Researcher: The target is a UPF0033 domain-containing protein from Nitrososphaerota.

Target sequence: MKIDLSKQSNIKTLDLKGQICPWPVIFTMKELQKMNDGDILKVTIDHLPSTLNIPAAASKEGNEVVSSTEIGDGVFQIEIKHNII

Starting nanobody, numbered sequentially along the chain: DVQLVESGGGLVQPGGSLRLSCAASGFIISEDITGWFRQAPGKEREFIGTIWSERGSTWYAVSEKGRFTISRDNSKNTLYLQMNSLRPEDTAVYYCARFEDYSPGKFYDYWGQGTLVTVSS

Co-folded model of the target and the binder:
């Protein structure tokens, strides 16, 4: 019998501190593209415009932005759930 | 092997339009993230925009102000850049690119040879 373990979301991390436009968006979308439905990507950035650009691009491609949180001194973590369209 | 070949550059008057093409081989353009950059003489390469693989939505640099449109034709494995309302400051070599995955310490992107666009009276 298959139990819910086969549906457990993988959590991937992507550290993009030090990257500036356009790279935080591009690298985030590249990583999301490789993920399974329901997987979570946690992206760490310190480039303020990316706090708007990453959620906008991810949402436009059908992903769910779960959270966007400052985790210390100008560093942000954006949590994105990948959805297969 | 991956190749990108830009074409469609040339001399155009201010206010004119031009469509650039980028023929891709060695990968399927609709399965990857691609985009356009340009480099004016003596300047750093500047990002123009990108088109995403899954839904094909586009994202542009703010400096373009809606004058440029990226599209693709999957049956020809070709990326396009439509440029309208061209100005002398748009004079540059235009490059299409296929983006690699992020890897700390490595920066491998596939670039074409470029196509020259000159905007002048």
């Amino acid at each position: 019998m298959k139990i819910d373990l086969s549906k457990q979301s993988n959590i991937k991390t992507l550290d993009l501190k030090g990257q500036i436009c356009p790279w935080p968006v591009i690298f985030t979308m590249k990583e999301l593209q490789k993920m399974n439905d329901g997987d979570i990507l946690k992206v760490t950035i310190d480039h303020l415009p990316s706090t708007l650009n990453i959620p906008a691009a991810a949402s436009k491609e059908g992903n769910e932005v779960v959270s966007s949180t400052e985790i210390g001194d100008g560093v942000f973590q954006i949590e994105i759930k990948h959805n297969i369209i | 092997d991956v190749q990108l070949v830009e074409s469609g550059g040339g001399l155009v008057q201010p206010g004119g339009s031009l469509r650039l093409s980028c023929a891709a081989s060695g990968f399927i353009i609709s399965e990857d993230i691609t985009g356009w950059f340009r480099q004016a003489p003596g300047k750093e390469r500047e990002f123009i925009g990108t088109i995403w693989s899954e839904r094909g939505s586009t994202w542009y640099a703010v400096s373009e102000k809606g004058r440029f449109t990226i599209s693709r034709d999957n049956s020809k494995n070709t990326l396009y850049l439509q440029m309208n309302s061209l100005r002398p400051e748009d004079t540059a070599v235009y490059y299409c690119a296929r983006f690699e995955d992020y890897s700390p310490g490595k920066f491998y992107d596939y670039w074409g040879q470029g196509t020259l666009v000159t905007v002048s009276s």

Modeller: All structures and outcomes here are computed predictions, with no experimental check.

Researcher: What does W52R, in the binder's CDR2, do?

Modeller: It ranks far worse than the start, which remains our template, the best design so far. Trp52 lies against the target's Val25, Ile26, Met29 and Glu61, while the variant has no reliable pose. Arginine could pair with glutamate, but its charge probably suits the three hydrophobic neighbours badly.

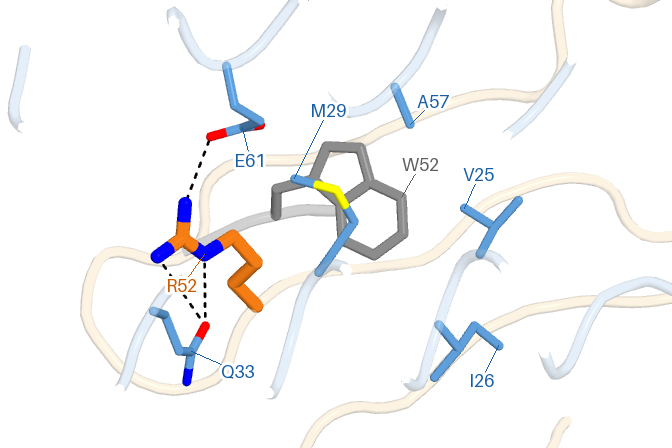
W52R near target Val25, Ile26, Met29 and Glu61, with the old side chain gray, the new one orange and target residues blue. Here and below, any dashes link polar atoms that lie close in one sampled model; some don't hold up in repeat predictions, and the text doesn't count them.

Researcher: How about F99L/Y102G in CDR3?

Modeller: That is a poorer predicted binder. In the template, Phe99 rests on target Trp23 and Ile26, and Tyr102 covers target Leu16, Gln19 and Phe27. The variant cannot be placed with confidence. Removing two aromatic rings plausibly leaves this surface less well covered, though their effects cannot be separated.

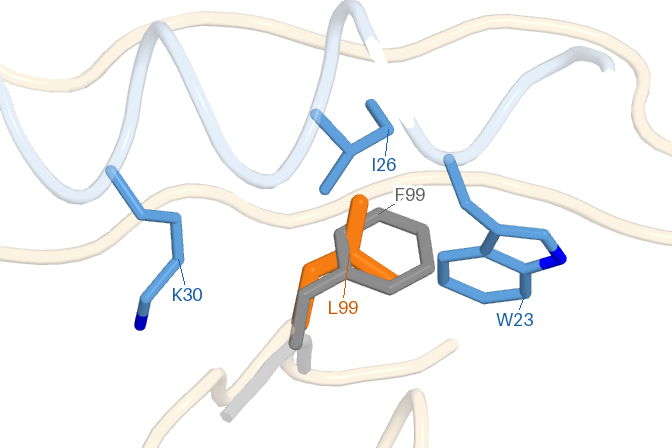
F99L with target Trp23, Ile26 and Lys30.

Researcher: And I33Q/Y102N, in CDR1 and CDR3?

Modeller: Predicted affinity falls sharply, and the binding position becomes uncertain. Ile33 normally sits against Met29, Lys30 and Gln33 on a target helix. Both mutations put polar amides where the template has packing side chains, which may be the cost.

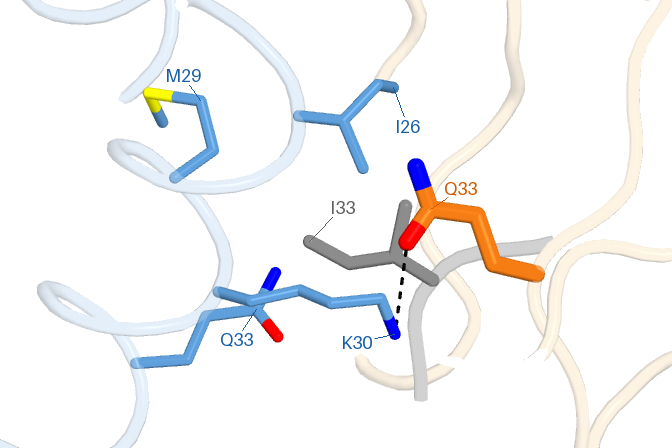
I33Q beside target Ile26, Met29, Lys30 and Gln33.

Researcher: What happens with W52D/S53T in CDR2?

Modeller: The calculation strongly disfavors it and finds no dependable pose. Aspartate is short and charged, a likely mismatch for the hydrophobic patch under Trp52 and for target Glu61. Threonine keeps a hydroxyl like the one Ser53 offers target Gln33, but its own effect is unknown here.

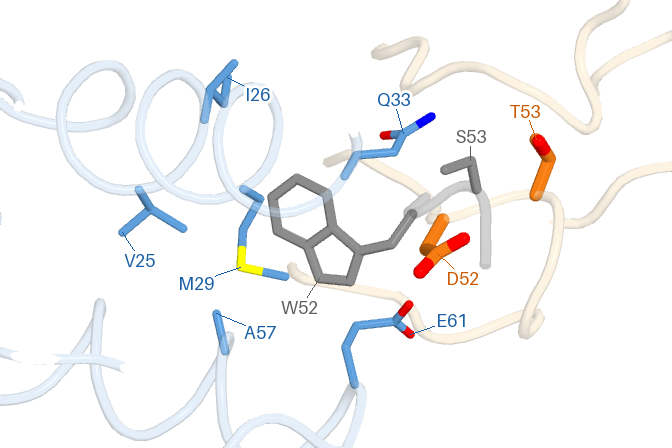
W52D/S53T laid onto the earlier design's pose, with target Val25, Ile26, Met29, Gln33 and Glu61.

Researcher: What about W52M/Y102P, in CDR2 and CDR3?

Modeller: It comes out ahead in the prediction and becomes the template. Met52 keeps target Met29 and Glu61 but gives up Val25 and Ile26, while Pro102 retains only target Phe27. The binder's Glu54 and Gly56 gain backbone hydrogen bonds to target Glu61, and Arg55 reaches target Gly62, although Asp101 loses its salt bridge to target Lys34. Flexible, nonpolar methionine may let CDR2 settle closer, but this round does not isolate it.

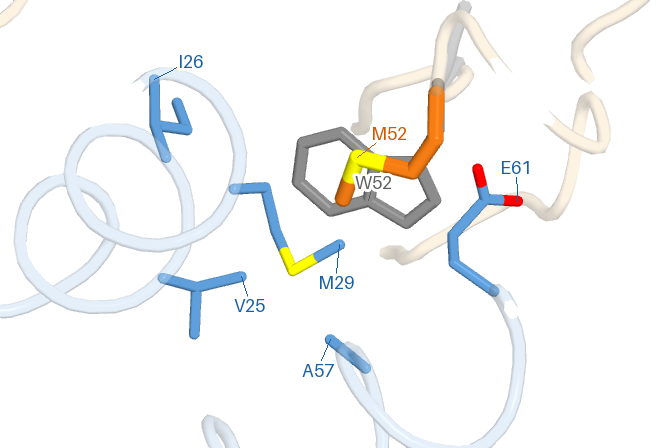
W52M among target Val25, Ile26, Met29, Ala57 and Glu61.

Researcher: On that template, how does S53G/D101E fare, in the same two loops?

Modeller: It ranks far worse, with no trustworthy pose. Glycine removes the hydroxyl with which Ser53 can bond to target Gln33, and it may loosen CDR2. Glutamate keeps the charge of Asp101, which lies against target Lys34, but adds length. Either change could be responsible.

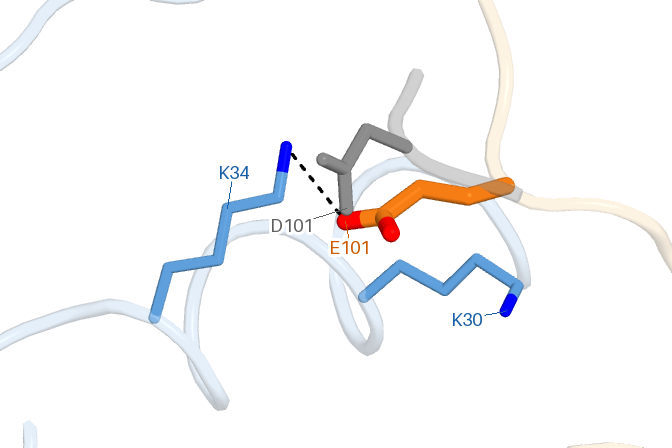
D101E with target Lys30 and Lys34.

Researcher: And S53N/G56A, both in CDR2?

Modeller: This pair comes out behind in the prediction. Asn53 still bonds to target Gln33, and Ala56 keeps the backbone bond to target Glu61. Elsewhere, Trp59 picks up target Cys21, but hydrogen bonds from binder Glu31 to target Gln33 and from binder Glu54 to target His82 disappear. The larger side chains may shift how the loop sits.

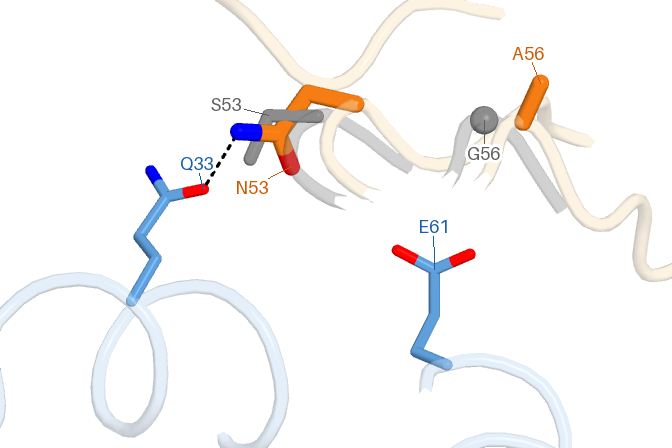
S53N/G56A with target Gln33 and Glu61.

Researcher: What does M52Y/R55M do in that loop?

Modeller: It gives a much poorer predicted binder whose placement is unresolved. Met52 fits against target Met29 and Glu61, while Arg55 bonds to that glutamate and lies along target Gly62 and Ile85. A rigid ring at 52 or the loss of arginine's positive charge could upset this arrangement.

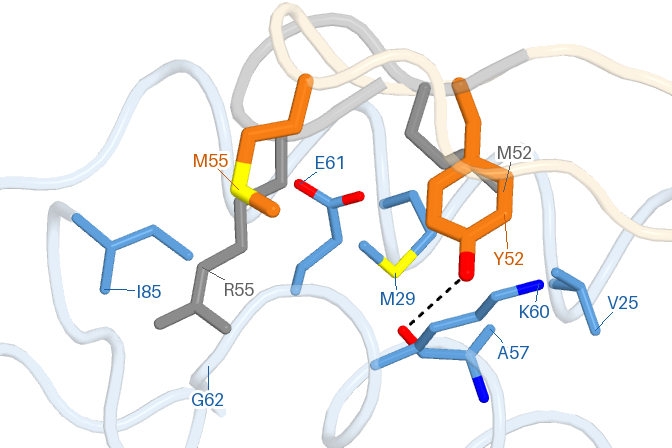
M52Y/R55M near target Met29, Glu61, Gly62 and Ile85.

Researcher: How about T58D/W59V, further along CDR2?

Modeller: Predicted affinity falls steeply, and no convincing complex emerges. Thr58 makes a backbone hydrogen bond to target Lys60, and Trp59 spans target Pro22, Val25 and Asn53. Valine is probably too small to cover that surface, though the new charge at 58 may also contribute.

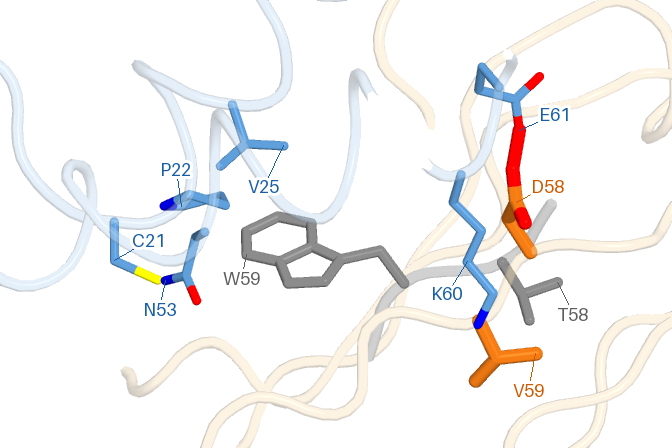
T58D/W59V with target Pro22, Val25, Asn53 and Lys60.

Researcher: What comes of E54H/E100Y, in CDR2 and CDR3?

Modeller: It is heavily disfavored by the calculation. His54 still touches target Gln33 but lacks Glu54's hydrogen bonds to target Glu61 and His82. Glu100 only grazes target Lys30, and Tyr100 finds no lasting partner. Asp101 gains contact with that lysine, but binder Glu31, Phe37 and Arg55 lose their links to target Gln33, Trp23 and Gly62, respectively. Removing a negative charge near target Glu61 looks attractive, yet apparently cannot offset these losses.

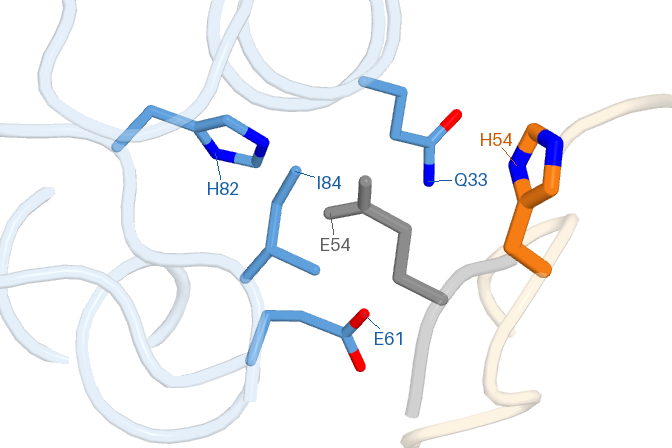
E54H with target Gln33, Glu61, His82 and Ile84.

Researcher: And S53T in CDR2 with F107K in CDR3?

Modeller: S53T/F107K ranks better and is carried forward as the template. Thr53 keeps the hydrogen bond to target Gln33 and adds packing against it, plausibly through its extra methyl group. Lys107 stays on target Trp23 but loses the phenylalanine's contact with target Phe27. Binder Tyr108 now meets that tryptophan too, while Arg55 drops a bond to the backbone of target Glu61. Neither mutation can be credited alone.

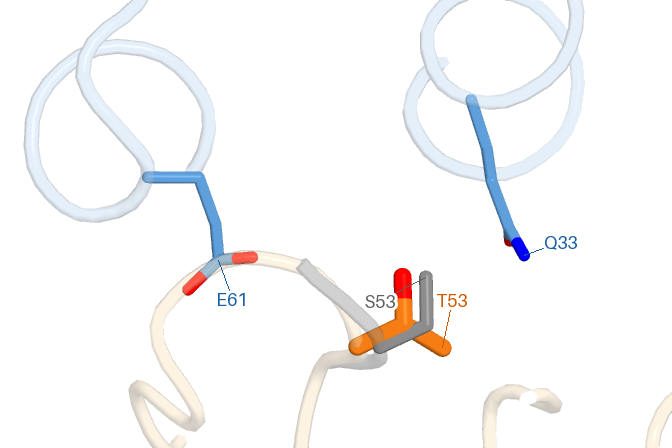
S53T beside target Gln33 and Glu61.

Researcher: From there, what about I33N/E100D, in CDR1 and CDR3?

Modeller: It lands far behind in the prediction, without a reliable pose. Ile33 presses on target Met29 and Lys30, whereas Glu100 hardly reaches the target. That suggests the loss of hydrophobic packing at 33 is the larger problem, as may be true for I33Q, although both come with a second mutation.

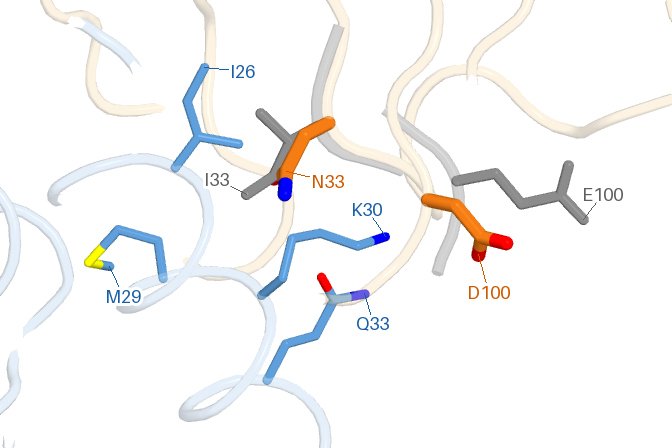
I33N/E100D laid onto the earlier design's pose, with target Ile26, Met29, Lys30 and Gln33.

Researcher: How does R55Y/F99Y do, in CDR2 and CDR3?

Modeller: It ranks worse. Tyr55 keeps target Glu61 and Ile85 but loses Gly62. Tyr99 retains the phenylalanine's contacts and adds packing on target Lys30. Framework Phe37 gains target Pro22, while Glu54 loses its bond to target His82. The CDR2 losses may matter, but such mixed changes do not clearly explain the result.

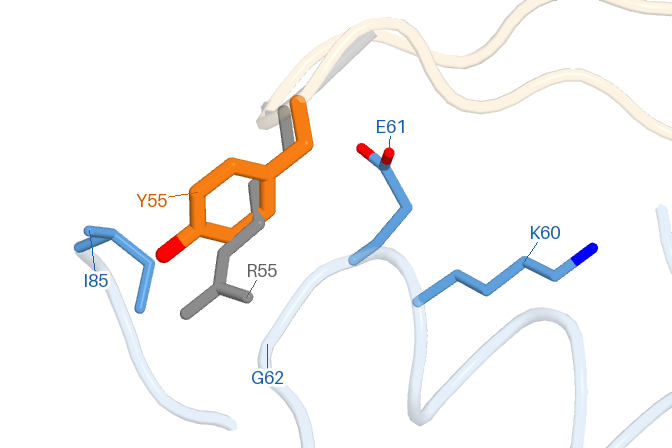
R55Y with target Lys60, Glu61, Gly62 and Ile85.

Researcher: What about I33F/Y108K, in CDR1 and CDR3?

Modeller: Predicted affinity falls. Phe33 touches target Met29 and Lys30 just as isoleucine does, and Met52 gains target Ala57, but Lys108 does not maintain the tyrosine's contact with target Trp23. That lost packing is one plausible cause, and extra bulk at 33 is another.

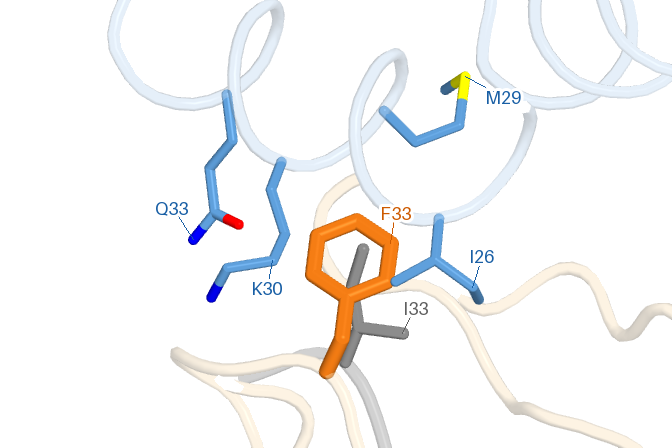
I33F beside target Ile26, Met29, Lys30 and Gln33.

Researcher: And R55Y/G56D in CDR2?

Modeller: This is a far poorer predicted binder, and its pose is uncertain. In the template, both positions make backbone hydrogen bonds to target Glu61. The pair removes a positive charge and adds a negative one near that glutamate, and replacing glycine may also strain the turn.

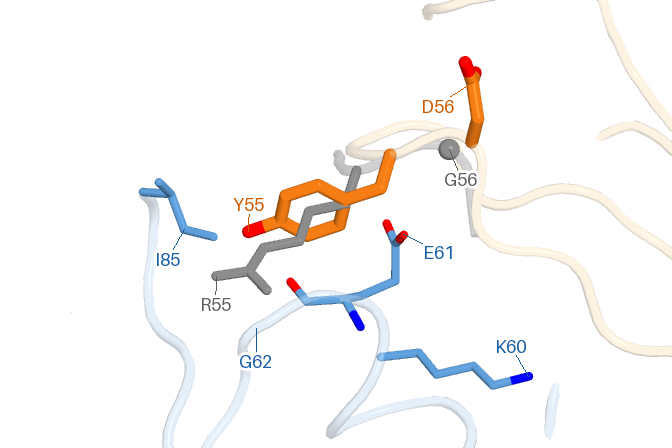
R55Y/G56D laid onto the earlier design's pose, with target Lys60, Glu61, Gly62 and Ile85.

Researcher: What does P102Y do, returning that CDR3 position to its starting residue?

Modeller: The calculation favors it, so it becomes the template. Pro102 touches target Phe27 and Lys30, whereas Tyr102 stretches across target Leu14, Leu16, Gln19 and Phe27. Binder Glu54 gains packing on target Gln33 as binder Glu31 loses its backbone bond there. The broad ring probably suits this largely hydrophobic patch. Since this mutation stands alone, it also suggests that Met52 drives the earlier W52M/Y102P gain, although the background differs.

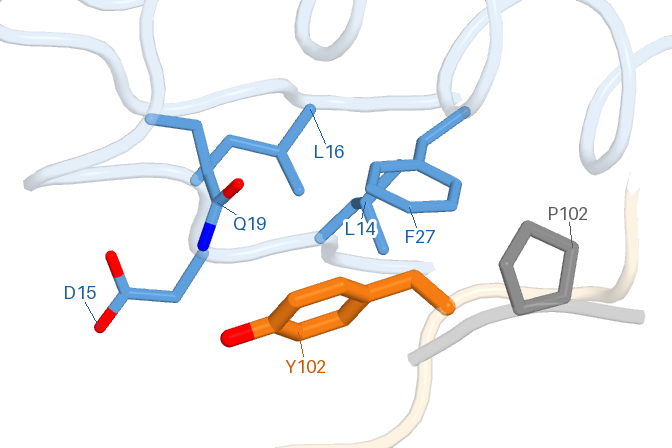
P102Y, with the old binder laid onto the new pose, near target Leu14, Leu16, Gln19 and Phe27.

Researcher: How about R55M/F99D, in CDR2 and CDR3?

Modeller: It ranks far worse than the template and has no dependable pose. Arg55 holds target Glu61 through a backbone hydrogen bond and lies against both it and target Gly62. Phe99 covers target Trp23 and Ile26 and makes a backbone bond to target Lys30. A short, charged aspartate probably suits that hydrophobic surface poorly, and methionine removes a positive charge beside the glutamate, but this round cannot separate the two effects.

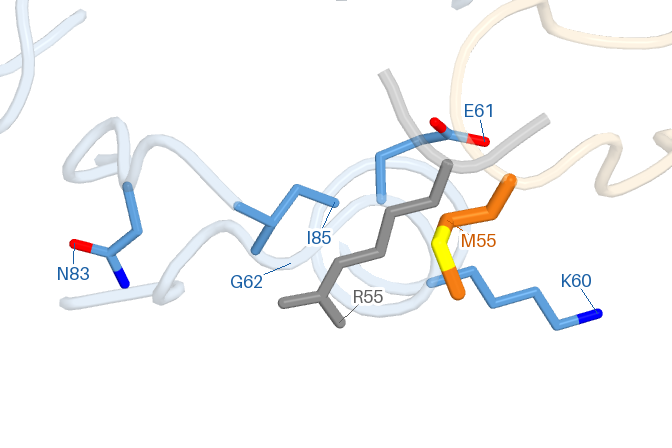
R55M with target Lys60, Glu61, Gly62, Asn83 and Ile85.

Researcher: Which design is best overall?

Modeller: The current template, which differs from the start by W52M/S53T/F107K. It ranks far better than the starting nanobody, and its interface is predicted with confidence.

Final sequence: DVQLVESGGGLVQPGGSLRLSCAASGFIISEDITGWFRQAPGKEREFIGTIMTERGSTWYAVSEKGRFTISRDNSKNTLYLQMNSLRPEDTAVYYCARFEDYSPGKKYDYWGQGTLVTVSS

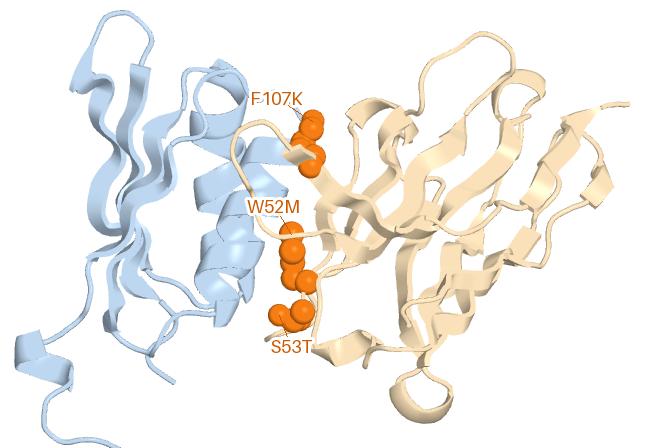
The whole final complex, with the target pale blue, the binder pale orange and side chains that differ from the start as orange spheres.

Researcher: So what does this target want from a binder?

Modeller: The predictions favor nonpolar cover along the target's helical face from Pro22 to Met29. The binder supplies it with Ile33, Met52, Trp59 and Phe99, backed by framework Phe37 and Phe47, and Tyr102 extends it to target Leu14 and Leu16. Position 52 appears to prefer a flexible hydrophobic side chain, while 102 does better with tyrosine than proline.

Around that core, the favored designs hold target Lys60 and Glu61 through the CDR2 backbone from Glu54 to Thr58, with arginine at 55 and glycine at 56. A small hydroxyl side chain at 53 meets target Gln33, and Glu54 bonds to target His82. Acidic Asp32 and Asp101 pair with target Lys30, with Asp101 also reaching target Lys34. Thr53 and Lys107 are supported only as a pair.

The clearest thing to avoid is charge at 52. With less certainty, because the mutations come in pairs, the predictions also disfavor polar amides at 33, smaller side chains at 59 and 99, lysine at 108, and replacements at 54 to 56, where the binder's backbone grips target Glu61.